# A nanobody on the helical face of an Hpt domain

The surface covered by this nanobody was largely helical, with leucine, valine and phenylalanine side chains lying among polar and charged ones, and with small glycines offering access to the backbone. It belonged to an Hpt domain-containing protein from Rhizobiaceae.

Target sequence: MPAYAIAFNRPETECRMTSAERPIDFDHLARQTMGQKDLEAEVLRLFLRQARDCVRSIHASQGKDRVGIAHTLKGSARGIGAFNVADQAARLEEMPDDAERVEALCEAVVAVENFLLRLSR

Starting nanobody: QVQLQESGGGLVQAGGSLRLSCAASGSTDDLNLAGWYRQAPGKQREFVAISLGVGTSYAGSVKGRFTISRDNAKNTVYLQMNSLEPEDTAVYYCNVQHGVAFYWGQGTQVTVSA

Here is the predicted structure of the unmutated complex.
């Protein structure tokens, strides 16, 4: 049984978090999934799989091929509310051979993965 | 802004096939998150299929019979529906994401007769 539906509900008493601590905008995700928790979990699973594949492909490519990969990841991230991933993907799209931007995108994806793991324990 | 035009619904006998189309016009950006939902009379709207990037997922009741696909060059999302059953009768809605906004179609009726 997937734990994602339970793990994504945060207490309302949490007053402030940075974007690194909340890498998914769950209000956005709920609007896109009509509040259906099973669908939210499935969309997040699809996103993580795609994001991992994109990062691997970015490391194995350069230049124009990276632009296409970053563009796809940017759109998918916006769709689920992973706005920092989308921002880093957009920055990489602009300068695809910039090693610092590759690292920043990878870190943004890892932050989503770690956040979702913490919610599922 | 994005405008959605759904087509391909209609009346079909059980065991038959239909292909729904959802054409998006307006922006030139690719569709990233797209899905099909349905609502039968007296029921809540339910998930049918979703496409995110290259990944897809399906409701259990349609898995193996329905296929979501898309043509990014035409900004069009498809739902191929095979082995249709009377329980598939519903209004089918497409849903797409573009930029930060999410858009719904007006729906297309699918009626499966015994």
């Amino acid at each position: 049984m997937p734990a994602y539906a339970i793990a994504f509900n945060r207490p309302e008493t949490e007053c402030r978090m940075t974007s690194a601590e909340r890498p998914i905008d769950f209000d956005h995700l709920a609007r896109q999934t009509m509040g259906q928790k099973d669908l939210e979990a499935e969309v997040l699973r699809l996103f993580l799989r795609q994001a991992r594949d994109c990062v691997r492909s970015i490391h194995a490519s350069q230049g124009k091929d990276r632009v296409g990969i970053a563009h796809t990841l940017k759109g998918s991230a916006r769709g689920i509310g992973a706005f920092n991933v989308a921002d880093q993907a957009a920055r990489l799209e602009e300068m695809p051979d910039d090693a610092e931007r590759v690292e920043a995108l990878c870190e943004a994806v890892v932050a989503v993965e770690n956040f979702l793991l913490r919610l599922s324990r | 802004q994005v405008q959605l035009q759904e087509s391909g619904g209609g009346l079909v006998q059980a065991g038959g096939s239909l292909r729904l189309s959802c054409a998006a016009s307006g922006s030139t950006d690719d569709l990233n998150l797209a899905g099909w939902y349905r609502q039968a009379p007296g029921k809540q709207r339910e998930f049918v299929a979703i496409s995110l990037g290259v990944g897809t997922s399906y409701a259990g009741s349609v898995k193996g019979r329905f296929t979501i696909s898309r043509d990014n060059a035409k900004n069009t999302v498809y739902l191929q529906m095979n082995s249709l059953e009377p329980e598939d009768t519903a209004v089918y809605y497409c849903n797409v994401q573009h930029g930060v906004a999410f858009y719904w179609g007006q729906g297309t009726q699918v009626t499966v007769s015994a």

All structures and effects on binding were computed, not measured. Residues are numbered sequentially along each chain, without an antibody numbering scheme. Each variant was made from, and compared with, the best design so far, called the reference.

## The three CDRs on the helices

The first variant changed D to I at position 30, N to D at 32 and L to Y at 33. The model suggested lower affinity than before. In CDR1, positions 30 and 32 stayed near target H71 and G75, while the larger tyrosine left target G79 for Q32. New hydrogen bonds from the CDR2 backbone to target Q50 evidently did not compensate.

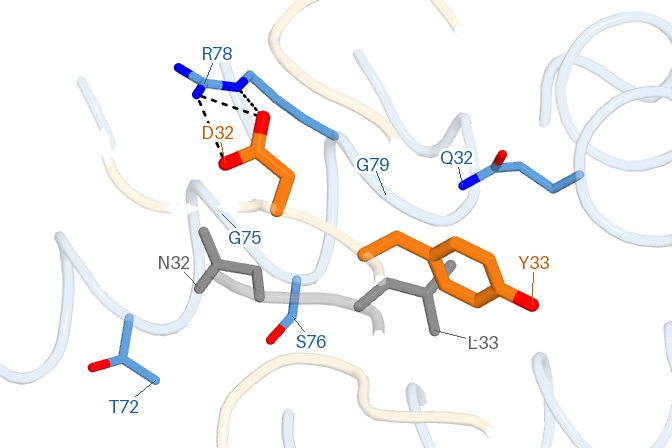
N to D at 32 and L to Y at 33 near target Q32, G75 and G79, with old side chains gray, new ones orange and target residues blue. Dashes in these pictures mark polar contacts in a single prediction; only those that persist from model to model count as bonds in the text.

Given G to F at position 55, S to Y at 57 and V to M at 100, predicted binding stayed about level. The phenylalanine covered target L46, R49 and Q50, and the methionine met target F83. The tyrosine lay against target L39 and E42 but lacked the serine's hydrogen bond to E42, so gains and losses may have cancelled.

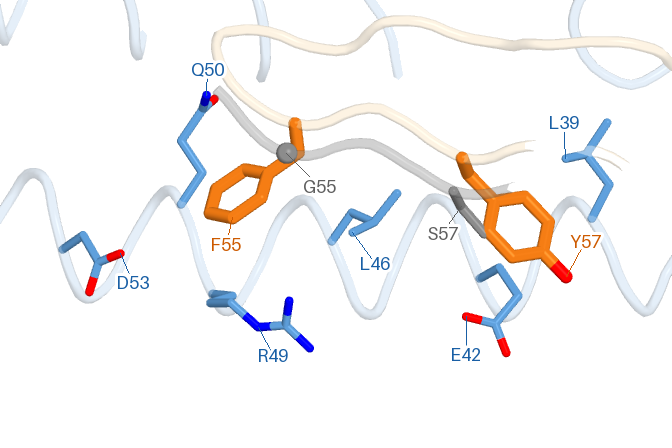
S to Y at 57 and G to F at 55 beside target L39, E42, L46 and R49.

Binding was evaluated for I to V at position 50, L to K at 52 and F to L at 102, which greatly hurt it in the model. The complex could not be placed reliably. Binder L52 had rested on target L46 and F47, where a charged lysine would probably be poorly accommodated, although the two smaller side chains may also have contributed.

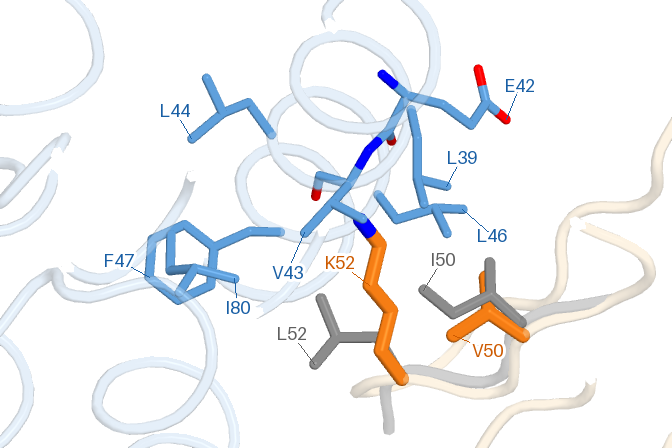
L to K at 52 and I to V at 50, laid onto the reference pose near target V43, L46 and F47.

For G to D at position 55 with F to W at 102, the model returned greatly improved binding. The aspartate formed a salt bridge with target R49, despite the like charge of target D53 nearby. In CDR3, the phenylalanine had engaged only target Q32, whereas tryptophan also reached T33, V43 and G79 and hydrogen-bonded to the G79 backbone. Its broad ring and NH donor plausibly suited this site, though the edits were not separated. This variant became the reference.

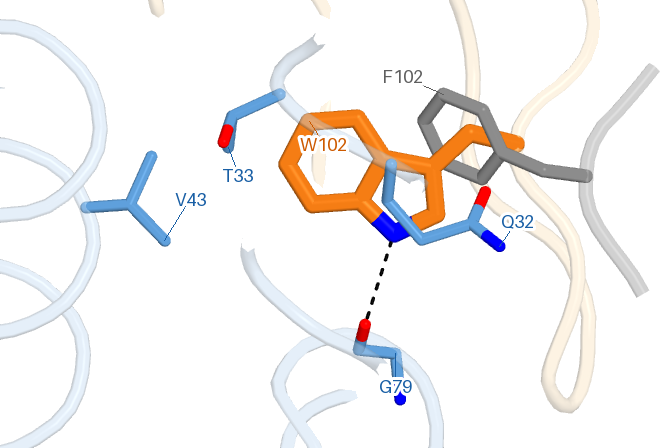
F to W at 102 among target Q32, T33, V43 and G79.

## CDR1 and the neighboring loops

Against this reference, N to H at position 32 with A to T at 101 was predicted to leave binding essentially unchanged. Histidine kept contact with target G75 and exchanged S76 for T72. Position 101 still only grazed target Q32.

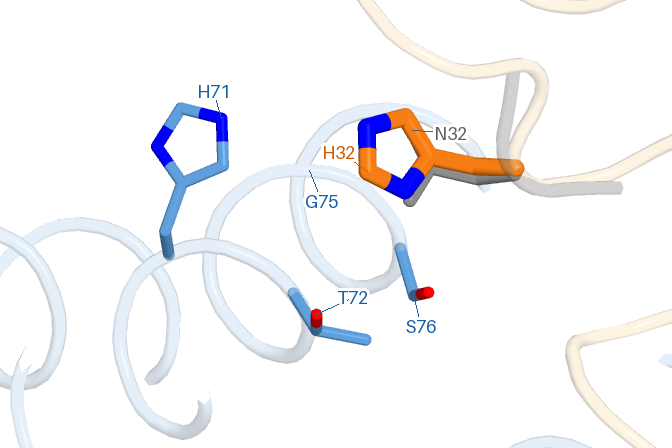
N to H at 32 beside target T72, G75 and S76.

The model suggested that N to H at position 32, A to V at 34 and A to T at 101 together raised affinity. Histidine now spanned target T72, G75 and S76, and binder W102 reached target L29. Only the valine distinguished this variant from the previous one. Since it made no steady target contact, it probably acted indirectly, perhaps by adjusting how the loops sat. All three edits were carried forward.

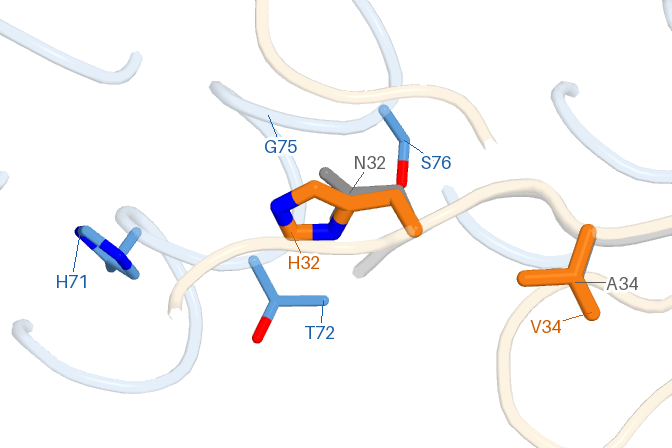
N to H at 32 and A to V at 34, with target T72, G75 and S76.

With S to V at position 57 and G to P at 99, predicted binding dropped sharply. Valine lay against target E42 and L46 but had no hydroxyl to keep the hydrogen bond to E42. Proline, which lacks a backbone NH, may have constrained CDR3 near target G79. Binder I50 also lost target V43.

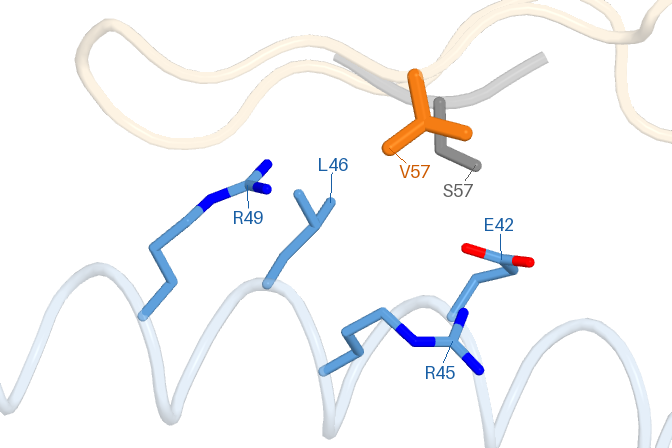
S to V at 57 beside target E42 and L46.

Evaluation of H to N at position 32, G to D at 53 and Q to A at 97 showed a loss of computed binding. The asparagine hydrogen-bonded to the target T72 backbone, and the new aspartate touched T72. Alanine, however, gave up the glutamine's hydrogen bond to the target G75 backbone and its contact with G79, a plausible source of the loss.

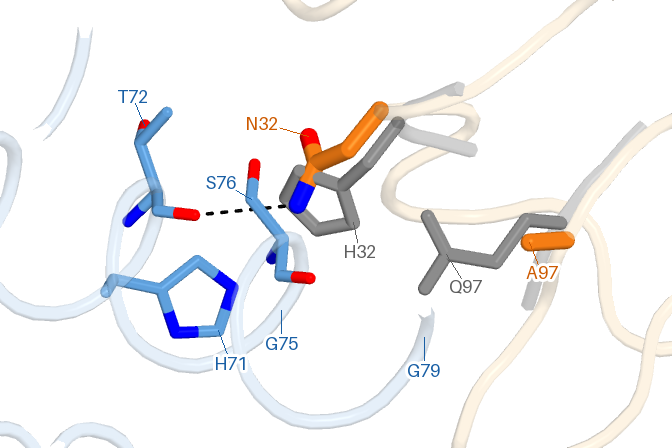
H to N at 32 and Q to A at 97 near target T72, G75 and G79.

## CDR2 and the surface around target L46

For D to T at position 55 with S to E at 57, the model returned severely impaired binding. Threonine touched target L46 and R49 without the former salt bridge. Glutamate made its own bridges to target R45 and R49, but replaced the hydrogen bond to target E42 with a close like charge. That repulsion may have outweighed the bridges.

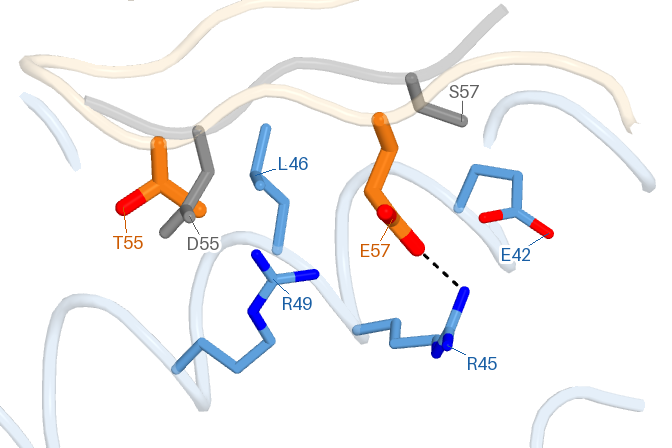
S to E at 57 and D to T at 55 near target E42, R45 and R49.

Against the reference, I to P at position 50, L to G at 52 and G to L at 99 were predicted to make a far poorer binder. No trustworthy arrangement emerged. Binder I50 and L52 had together covered target L39, V43, L46 and F47, so the edits likely stripped away much of the hydrophobic contact.

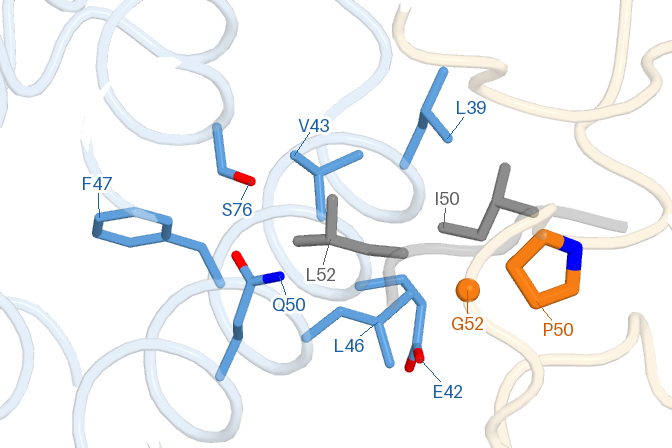
I to P at 50 and L to G at 52, laid onto the reference pose near target V43, L46 and F47.

The model suggested that H to Y at position 32, L to N at 52 and S to T at 57 lowered affinity. Tyrosine gained a hydrogen bond to target H71 but lost T72 and S76. The polar asparagine only brushed target L46 and Q50, leaving F47. Threonine, despite its hydroxyl, did not keep the bond to target E42.

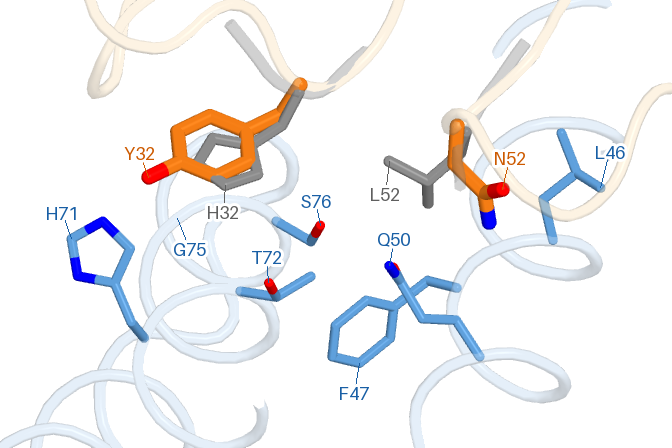
H to Y at 32 and L to N at 52 with target L46, F47 and H71.

Given L to D at position 33, I to F at 50 and D to G at 55, predicted binding fell steeply. Aspartate traded nonpolar contact with target V43 for a hydrogen bond to S76, and glycine lost the bridge to target R49. Phenylalanine left the patch that isoleucine had covered and merely skimmed target Q50, suggesting that its ring did not fit there.

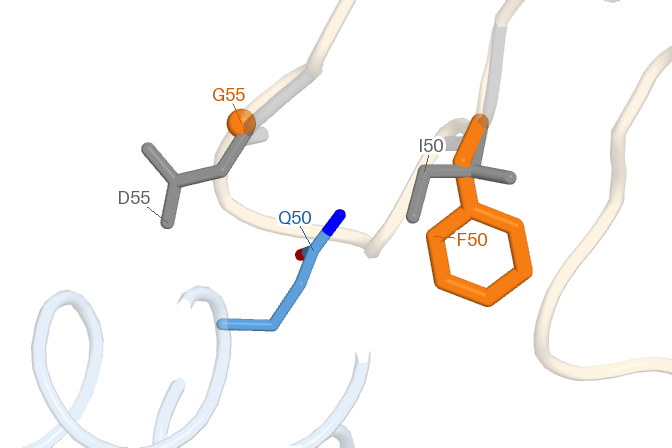
I to F at 50 and D to G at 55 with target Q50, the old binder laid onto the new pose.

Binding was evaluated for L to Y at position 52, G to R at 53 and T to V at 56, which hurt it badly in the model. Tyrosine kept target L46 and F47 and hydrogen-bonded to the S76 backbone, while arginine reached target Q50 and T72. Position 56 lost its faint contacts, and binder I50 lost target E42 and V43. The added bulk may have displaced CDR2.

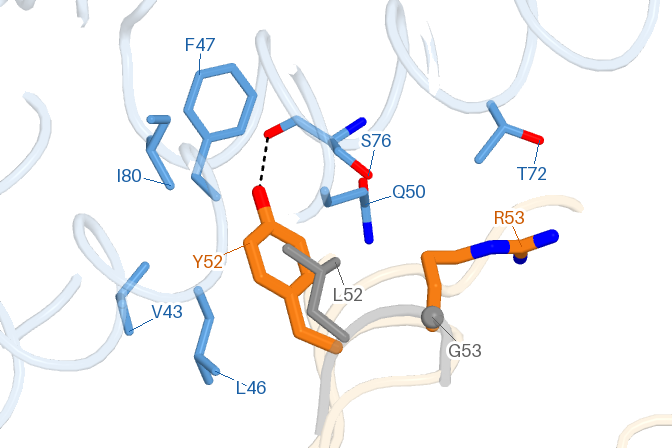
L to Y at 52 and G to R at 53 near target L46, F47, Q50 and T72.

For I to E at position 50, S to E at 57 and G to H at 99, the model returned heavily impaired binding. It found no dependable placement. Both glutamates replaced residues touching target E42, and one also faced the nonpolar L39 and V43, making repulsion and buried charge likely causes.

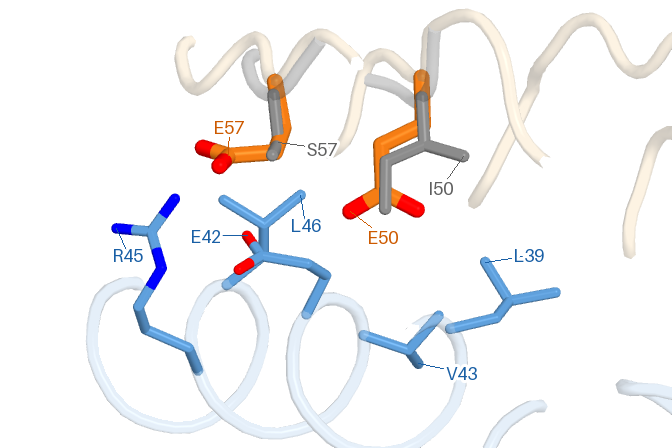
I to E at 50 and S to E at 57, laid onto the reference pose near target L39, E42 and V43.

Against the reference, L to Y at position 52, G to R at 53 and D to N at 55 were predicted to give a poorer binder. Tyrosine retained the leucine's partners, and arginine hydrogen-bonded to target T72. Neutral asparagine touched target R49 without a salt bridge, while binder L33 lost target V43 and binder W102 lost target L29. Again, local additions came with losses elsewhere.

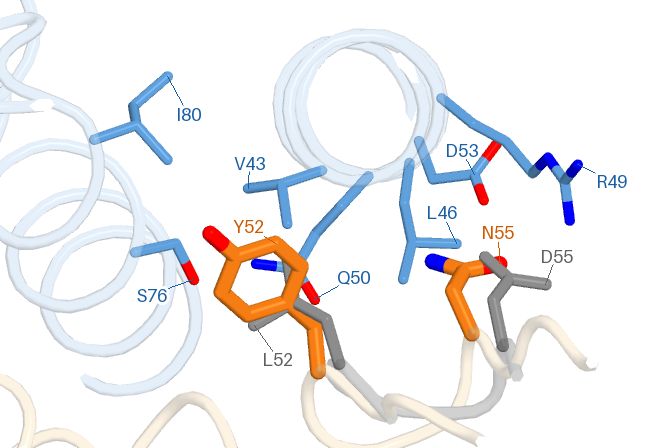
L to Y at 52 and D to N at 55 near target L46, R49 and Q50.

The model suggested that H to N at position 32, V to P at 54 and D to G at 55 left affinity higher than before. Asparagine hydrogen-bonded to target S76 and the T72 backbone. Proline lay against target R49 and Q50, where valine had made no steady contact. Glycine surrendered the salt bridge but also removed the charge near target D53, and the proline-glycine pair may have favored a suitable turn. This variant became the reference.

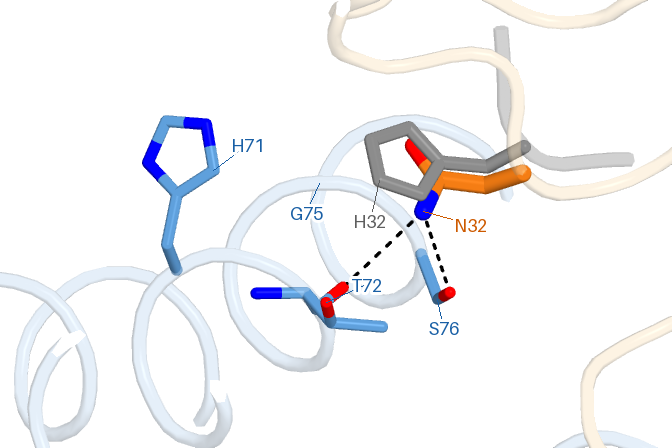
H to N at 32 beside target T72, G75 and S76.

## The whole interface

That last variant was the best overall, with a confidently modelled interface and far better predicted binding than the start. It retained V34, P54, T101 and W102, while positions 32 and 55 had returned to their original residues.

Final nanobody: QVQLQESGGGLVQAGGSLRLSCAASGSTDDLNLVGWYRQAPGKQREFVAISLGPGTSYAGSVKGRFTISRDNAKNTVYLQMNSLEPEDTAVYYCNVQHGVTWYWGQGTQVTVSA

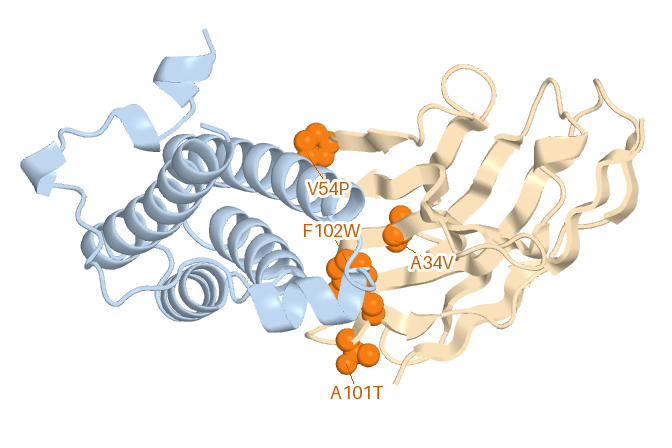
The final complex, with the target pale blue, the binder pale orange and side chains differing from the start as orange spheres.

The predictions favored a closely fitted hydrophobic center: binder I50 and L52 over target L39, V43, L46 and F47, and W102 between target L29, Q32, T33, V43 and G79. Binder framework residues Y37, F47 and W104 extended this cover over target L39 and M34.

Around it, they favored neutral hydrogen-bonding side chains: binder S57 for target E42, N32 for target T72 and S76, and Q97 for the target G75 backbone. Binder G99 bonded backbone to backbone with target G79. Valine at 34 appeared to help indirectly, and proline at 54 could accompany loss of the salt bridge at 55.

Although most edits were tested only in combination, the predictions argued against charged, shortened or aromatic replacements at binder positions 50 and 52, negative charge beside target E42, and larger residues at binder positions 53 and 99.